# Substitutions in a nanobody designed against ribonuclease 3

The target was the DRBM domain of ribonuclease 3 from Chlamydia felis.

Target sequence: NPKNRLQQLTQKQLRTLPVYQSTPWISPQGAPGYHIRVIVNDEIWGEGFALSKKEAEKLAAQEALDANDY

Starting nanobody, numbered sequentially along the chain: QVQLQESGGGLVQPGGSLRLSCAASGFTFKDSVMSWVRQAPGEGREWVSVIGYSGRATYYVDSVKGRFTIARDNVKNTLYLLMDSLKSDDTAVYYCAKDEFIGGGLIPAYWGQGTQVTVSS

Folding the sequences together gives this model.
Amino acid sequence: NPKNRLQQLTQKQLRTLPVYQSTPWISPQGAPGYHIRVIVNDEIWGEGFALSKKEAEKLAAQEALDANDY
Amino acid sequence: QVQLQESGGGLVQPGGSLRLSCAASGFTFKDSVMSWVRQAPGEGREWVSVIGYSGRATYYVDSVKGRFTIARDNVKNTLYLLMDSLKSDDTAVYYCAKDEFIGGGLIPAYWGQGTQVTVSS
């Protein structure tokens, strides 16, 4: 679960929690969806586009882990 | 004040490749979600792809997935569309677009003049 993994990483290494901010999004196919940004220490660490909020959050968390994998 | 100028279109054979570019000015490019939209003759506009702020979060319409790649350069304020394995159905005017939150959703809102892509043998 990338959200849990990101939370553990930021807690351990930075003593902070990720914050997820969502913006409603209309997908190219015309379906409602979400653009999610995950914020750590006031910086965008990842983002995701998906039709569900849960999936967009997972994509954003996974990007953050990939960009900051230690 | 949003200014978007597309380039890189042209005539290409089926199976060919093109790279489109879009020079952006008049707004903070790095803080904007950006898209490519196309319009074939006699058709409505079709949203092709969208890219997030960092350039790593992307989404594609199914008809181009695996063939087109959206990219951005936040230093040069330039949006790209790398088009491979082109088909005649890809013939269209391609527009660079800046997305905005309008009417309850993030959608393409400002457009350039467009660049023509023609795929024919």

All structures and outcomes below were predicted by a model, not measured, and real binding may differ.

## Round 1: Tyr53Trp + Leu106Pro

The binder's Tyr53, in CDR2, lay against target His35, Arg37, Ile44 and Glu47. Leu106, in CDR3, touched target Trp25 and His35 and formed backbone hydrogen bonds with Pro24 and Ile26. The variant ranked lower than the start and could not be placed reliably. Proline lacks a backbone NH and may have disrupted that pairing, though tryptophan could also have contributed.

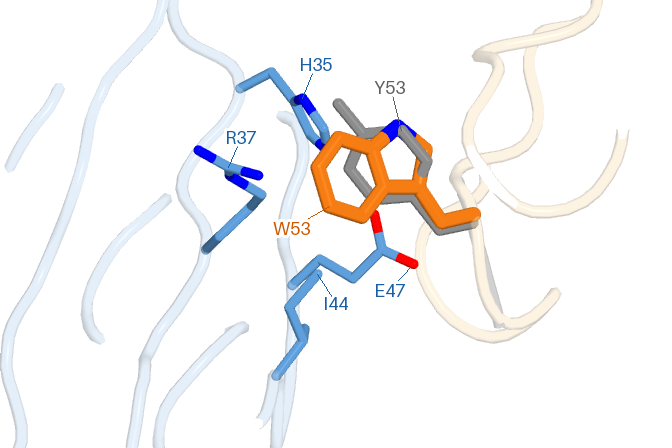
Tyr53Trp laid onto the earlier pose, with the old side chain gray, the new one orange, and target His35, Arg37, Ile44 and Glu47 blue. In every panel, a dashed line is a polar contact in that particular model; the text goes by what most predictions agree on, which may be fewer bonds.

## Round 2: Thr58Val + Tyr59Leu

In CDR2, Thr58 grazed target Phe49, while Tyr59 rested on Trp25, Pro28 and Phe49. Predicted affinity was essentially unchanged, so the start remained the running best. Val58 stayed peripheral, and Leu59 shifted to target Ala50. Gains and losses nearby may have cancelled out.

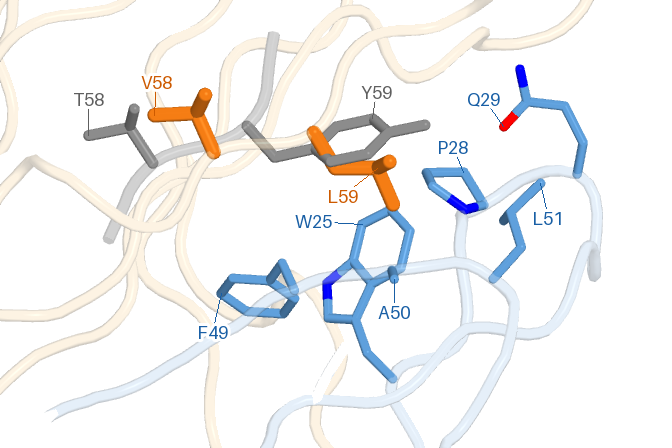
Thr58Val + Tyr59Leu with target Trp25, Pro28, Phe49 and Ala50.

## Round 3: Leu106Trp + Ile107Phe

These CDR3 neighbors both met target Ile26, Leu106 through its backbone and Ile107 through packing. Replacing them was computed to be strongly unfavorable. No dependable pose emerged, but two bulky rings may have left too little room for the backbones to pair.

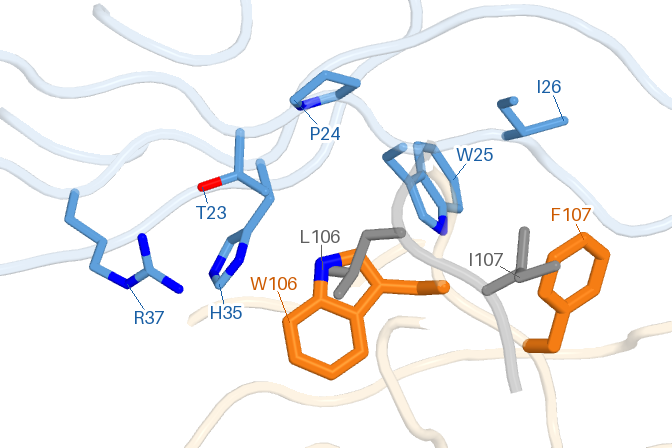
Leu106Trp + Ile107Phe with target Pro24, Trp25, Ile26 and His35.

## Round 4: Ile51Lys + Ser54Tyr

In CDR2, Ile51 scarcely reached target Phe49, whereas Ser54 hydrogen-bonded to Glu47 and Glu63. The pair was predicted to diminish binding, and the pose became uncertain. Tyrosine may have been too long to reproduce serine's bonds, or lysine may have disturbed a normally buried position.

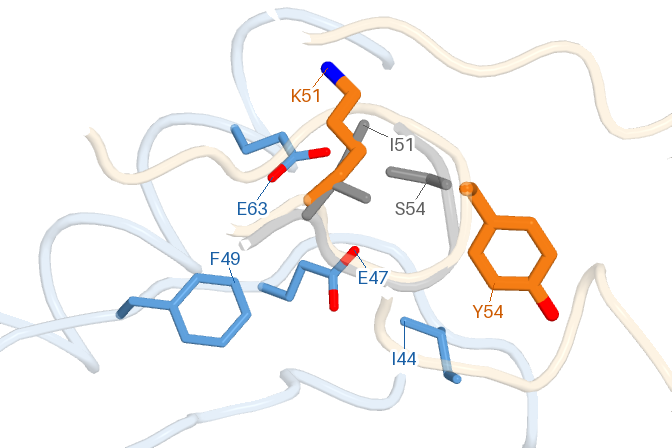
Ile51Lys + Ser54Tyr with target Ile44, Glu47, Phe49 and Glu63.

## Round 5: Val33Leu

Val33, in CDR1, sat against target Phe49. The variant ranked about level with the start and was not kept. The longer leucine also reached target His35, but CDR3 lost packing against target Pro24 and Ile26, possibly offsetting the gain.

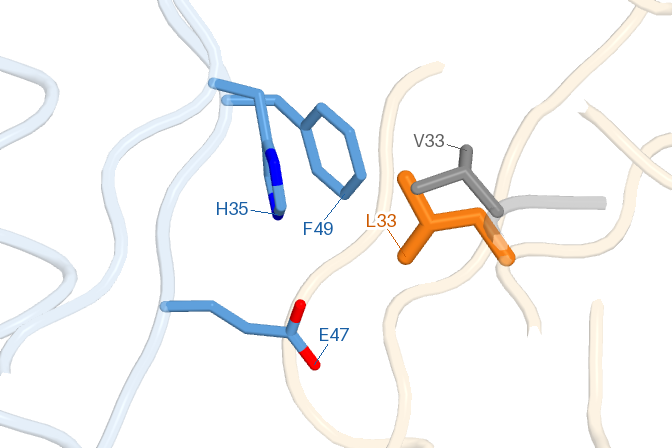
Val33Leu with target His35, Glu47 and Phe49.

## Round 6: Tyr59Met

The CDR2 tyrosine lay across target Trp25, Pro28 and Phe49. With methionine, predicted affinity increased, making this the running best. Met59 retained target Trp25 and Phe49 and added Ala50, while binder Trp47 and Asp99 gained hydrogen bonds to target Gln29 and Trp25, respectively. A flexible, unbranched side chain probably suited this hydrophobic patch, since leucine in round 2 had lost both aromatic partners.

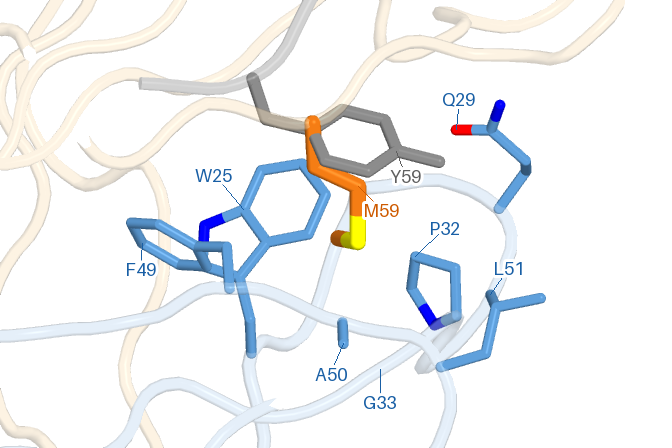
Tyr59Met with target Trp25, Phe49, Ala50 and Leu51.

## Round 7: Ala57Val + Asp99Glu

Ala57, in CDR2, fitted against the target strand at Glu47, Gly48 and Phe49, and Asp99, in CDR3, hydrogen-bonded to target Trp25. The variant ranked far lower than the running best, with no convincing placement. Both side chains grew, so either could have crowded the interface.

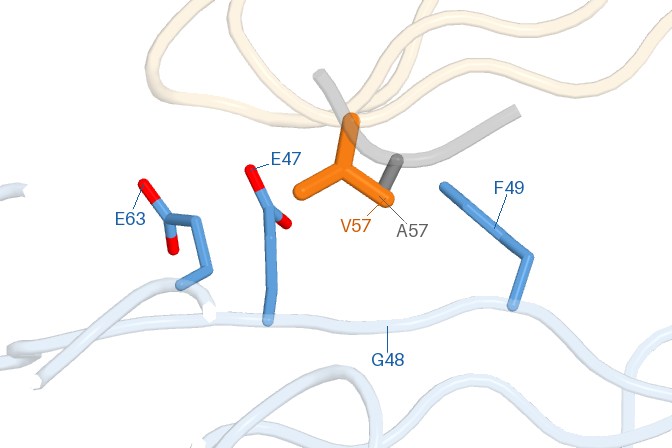
Ala57Val with target Glu47, Gly48, Phe49 and Glu63.

## Round 8: Tyr53Trp + Gly105Pro

Tyr53 now contacted target Ile44 and Glu47, while Gly105, in CDR3, skimmed Thr23, Pro24 and Ile26. Predicted affinity decreased sharply, and the complex could not be modelled with confidence. As in round 1, the effect of a larger ring could not be separated from that of a proline that may have distorted CDR3.

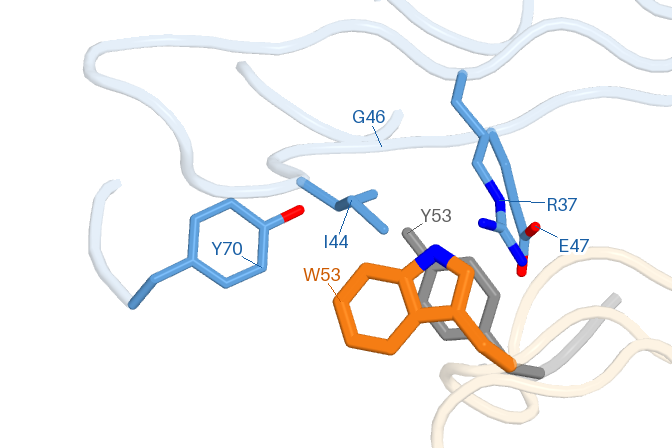
Tyr53Trp with target Arg37, Ile44 and Glu47.

## Round 9: Val33Leu

Val33 still touched target Phe49, now in a binder carrying Met59. Here leucine was computed to be unfavorable. It again reached target His35, but the hydrogen bonds from binder Ser54 to target Glu63 and from binder Asp99 to target Trp25 disappeared. Its extra length may have displaced neighboring contacts.

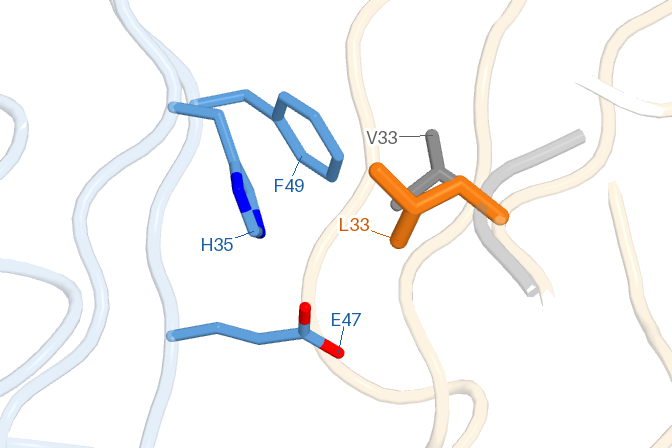
Val33Leu beside target His35, Glu47 and Phe49.

## Round 10: Tyr53Glu + Gly105Asn

Tyr53 leaned on target Ile44 and Glu47, and Gly105 lay at the edge of contact with target Ile26. The variant ranked lower. Glu53 formed a salt bridge with target Arg37 but also approached the negative Glu47, while Asn105 settled against target Ile26. Repulsion and the loss of ring packing may have outweighed those gains.

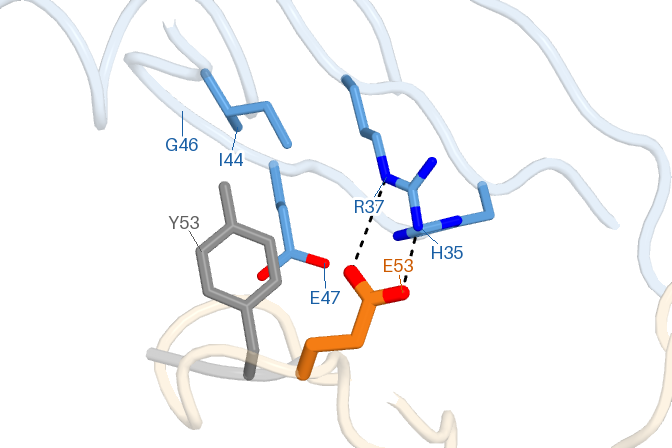
Tyr53Glu with target His35, Arg37, Ile44 and Glu47.

## Round 11: Asp99Leu

Asp99, in CDR3, held a hydrogen bond to target Trp25. Leucine was predicted to boost binding and joined Met59 in the running best. Leu99 only brushed that tryptophan, and Met59 gained contact with target Leu51. These contacts explained little, but removing a charge beside an aromatic patch may have lowered the cost of shedding water.

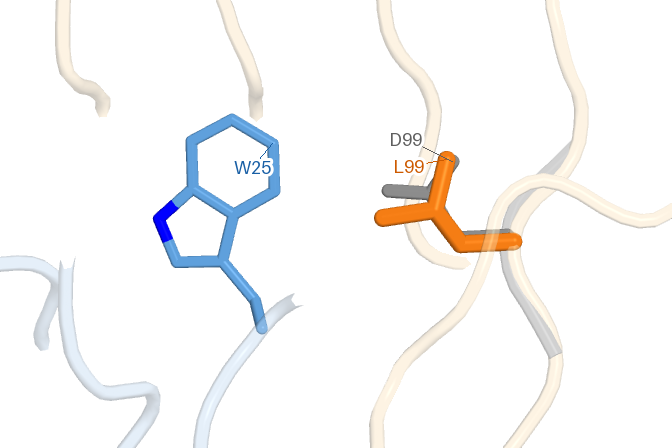
Asp99Leu with target Trp25.

## Round 12: Val33Leu + Gly104Ser

Val33 rested on target Phe49, and Gly104, in CDR3, made glancing contact with Thr23 and Pro24. The pair was computed to be favorable, and both substitutions entered the running best. Leu33 moved to target His35, while Ser104 remained peripheral. Binder Leu99 and Pro108 now packed against target Trp25, with Pro108 also meeting Pro28. This tighter packing may have outweighed a lost salt bridge between binder Arg56 and target Glu63, though neither substitution could be credited alone.

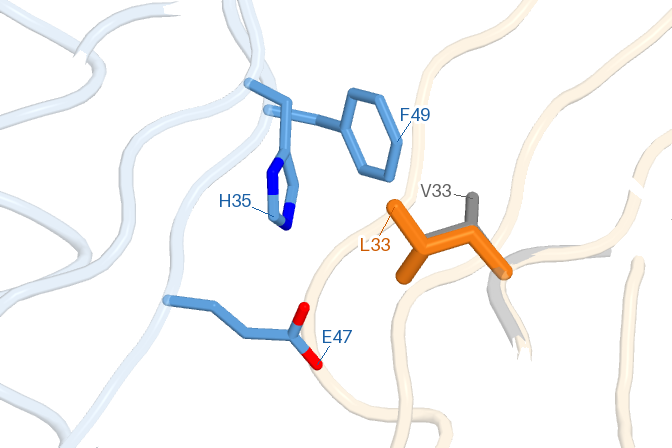
Val33Leu shown with target His35, Glu47 and Phe49.

## Round 13: Tyr53Arg + Pro108Leu

Tyr53 touched target Arg37 and Glu47, and Pro108, in CDR3, touched Trp25 and Pro28. The substitutions were predicted to diminish binding greatly. Arg53 nevertheless formed a salt bridge with target Glu47, and Leu108 kept proline's partners, although Met59 lost target Trp25. The contacts did not account for so large a drop. Losing the tyrosine ring or proline's rigidity may have mattered.

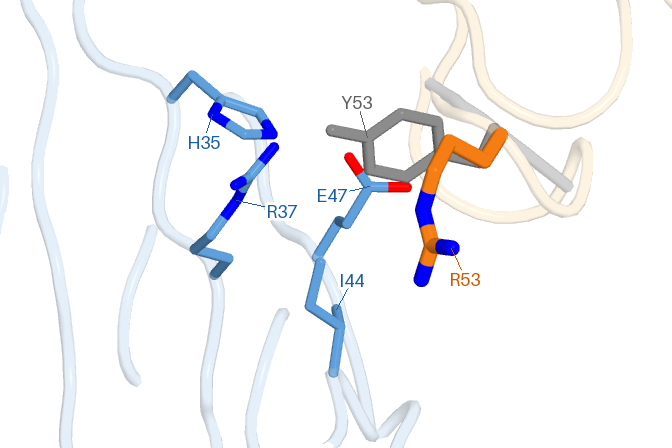
Tyr53Arg with target His35, Arg37, Ile44 and Glu47.

## Round 14: Ser104Leu

Ser104, in CDR3, hardly reached target Thr23 and Pro24. With leucine, the design ranked far lower. Leu104 found no real packing partner, while binder Trp47, Leu99 and Leu106 lost contacts with target Pro32, Trp25 and Phe49, respectively. A large hydrophobic residue may have altered a loop shape that glycine and serine both allowed.

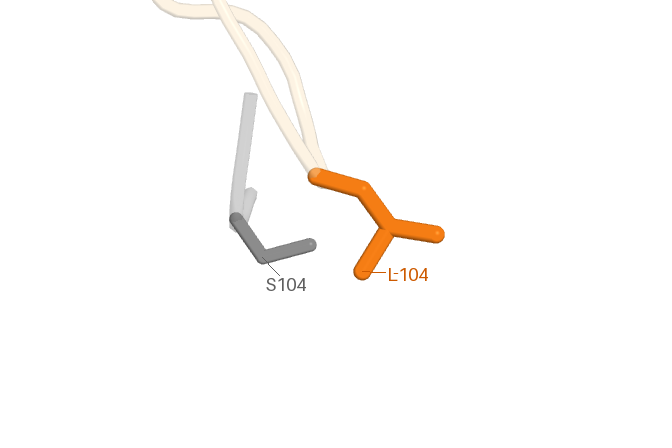
Ser104Leu, with no target residue near enough to draw.

## Round 15: Leu33Val + Phe101His

Leu33 lay on target His35, and Phe101, in CDR3, on target Thr23. Predicted affinity decreased. Val33 returned to target Phe49 and His101 kept Thr23, but binder Pro108 lost target Trp25 and Pro28. This partly reversed round 12 and suggested that leucine suited this background, although the more polar histidine could also have been responsible.

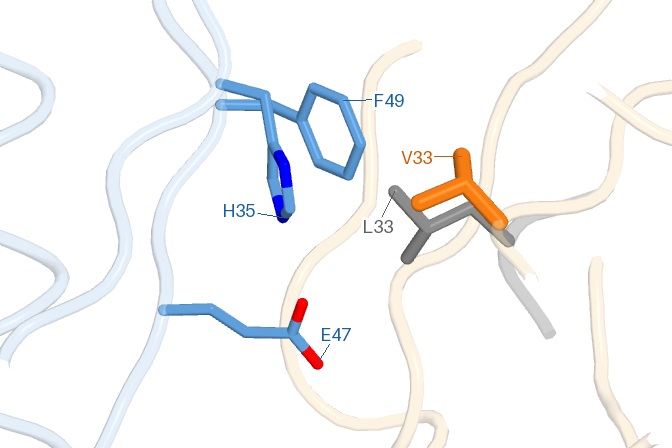
Leu33Val with target His35, Glu47 and Phe49.

## Round 16: Pro108Ser

The ring of Pro108 nestled against target Trp25 and Pro28. Serine was computed to be unfavorable. It lost target Pro28 and only grazed Trp25, suggesting that this CDR3 position benefited from proline's nonpolar surface and, given round 13, perhaps its stiffness too.

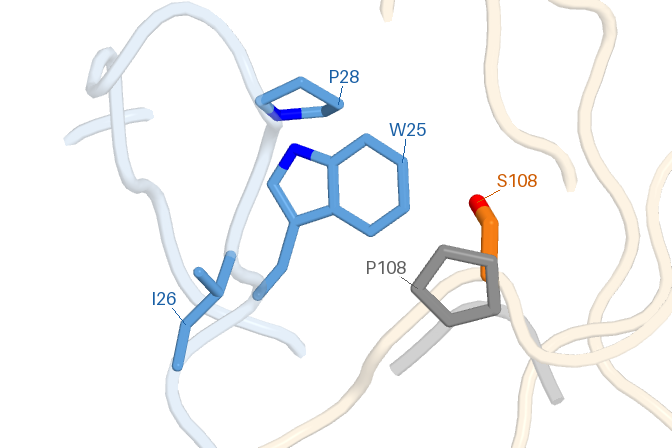
Pro108Ser with target Trp25, Ile26 and Pro28.

## Round 17: Gly52Ser

Gly52, in CDR2, made only faint contact with target Glu47 and Phe49. Predicted affinity decreased steeply, and no trustworthy pose was found. Glycine may have permitted a close approach or a backbone shape that even serine could not match.

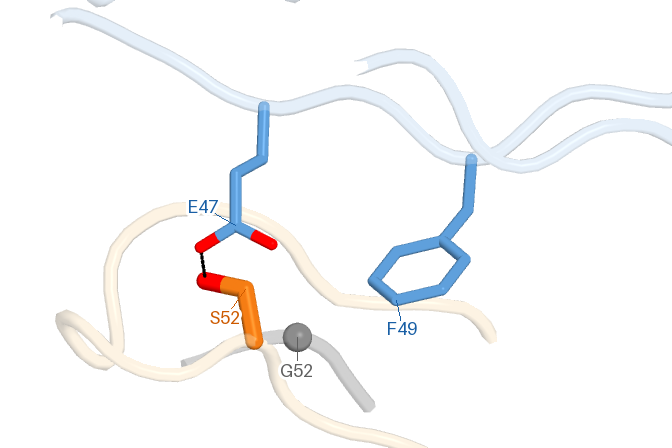
Gly52Ser with target Glu47 and Phe49.

## The final design: Val33Leu + Tyr59Met + Asp99Leu + Gly104Ser

The design from round 12 was the best overall. It ranked far higher than the start, and its interface was predicted with moderate confidence.

Final sequence: QVQLQESGGGLVQPGGSLRLSCAASGFTFKDSLMSWVRQAPGEGREWVSVIGYSGRATMYVDSVKGRFTIARDNVKNTLYLLMDSLKSDDTAVYYCAKLEFIGSGLIPAYWGQGTQVTVSS

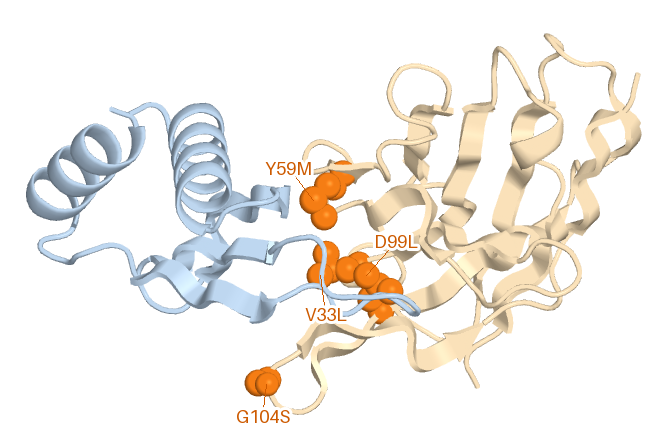
The final complex, with the target pale blue, the binder pale orange and the substituted side chains as orange spheres.

## What this target wants from a binder

The predictions favored hydrophobic cover for target Trp25 and Phe49. The binder supplied it through framework Trp47 and Val50, a flexible methionine at 59, leucine instead of an acid at 99, and proline at 108. Leu106 joined this packing while pairing its backbone with target Pro24 and Ile26. Leucine at 33 reached target His35, but was favored only alongside Leu99 and Ser104.

Around target Glu47, the preferred designs kept binder Tyr53 and the small Gly52, Ser54 and Ala57. The clearest things to avoid were serine at binder positions 52 or 108 and leucine at 104, each tested alone. Paired substitutions argued less directly against a charge or tryptophan at 53, proline at 105 or 106, and large rings at 106 and 107.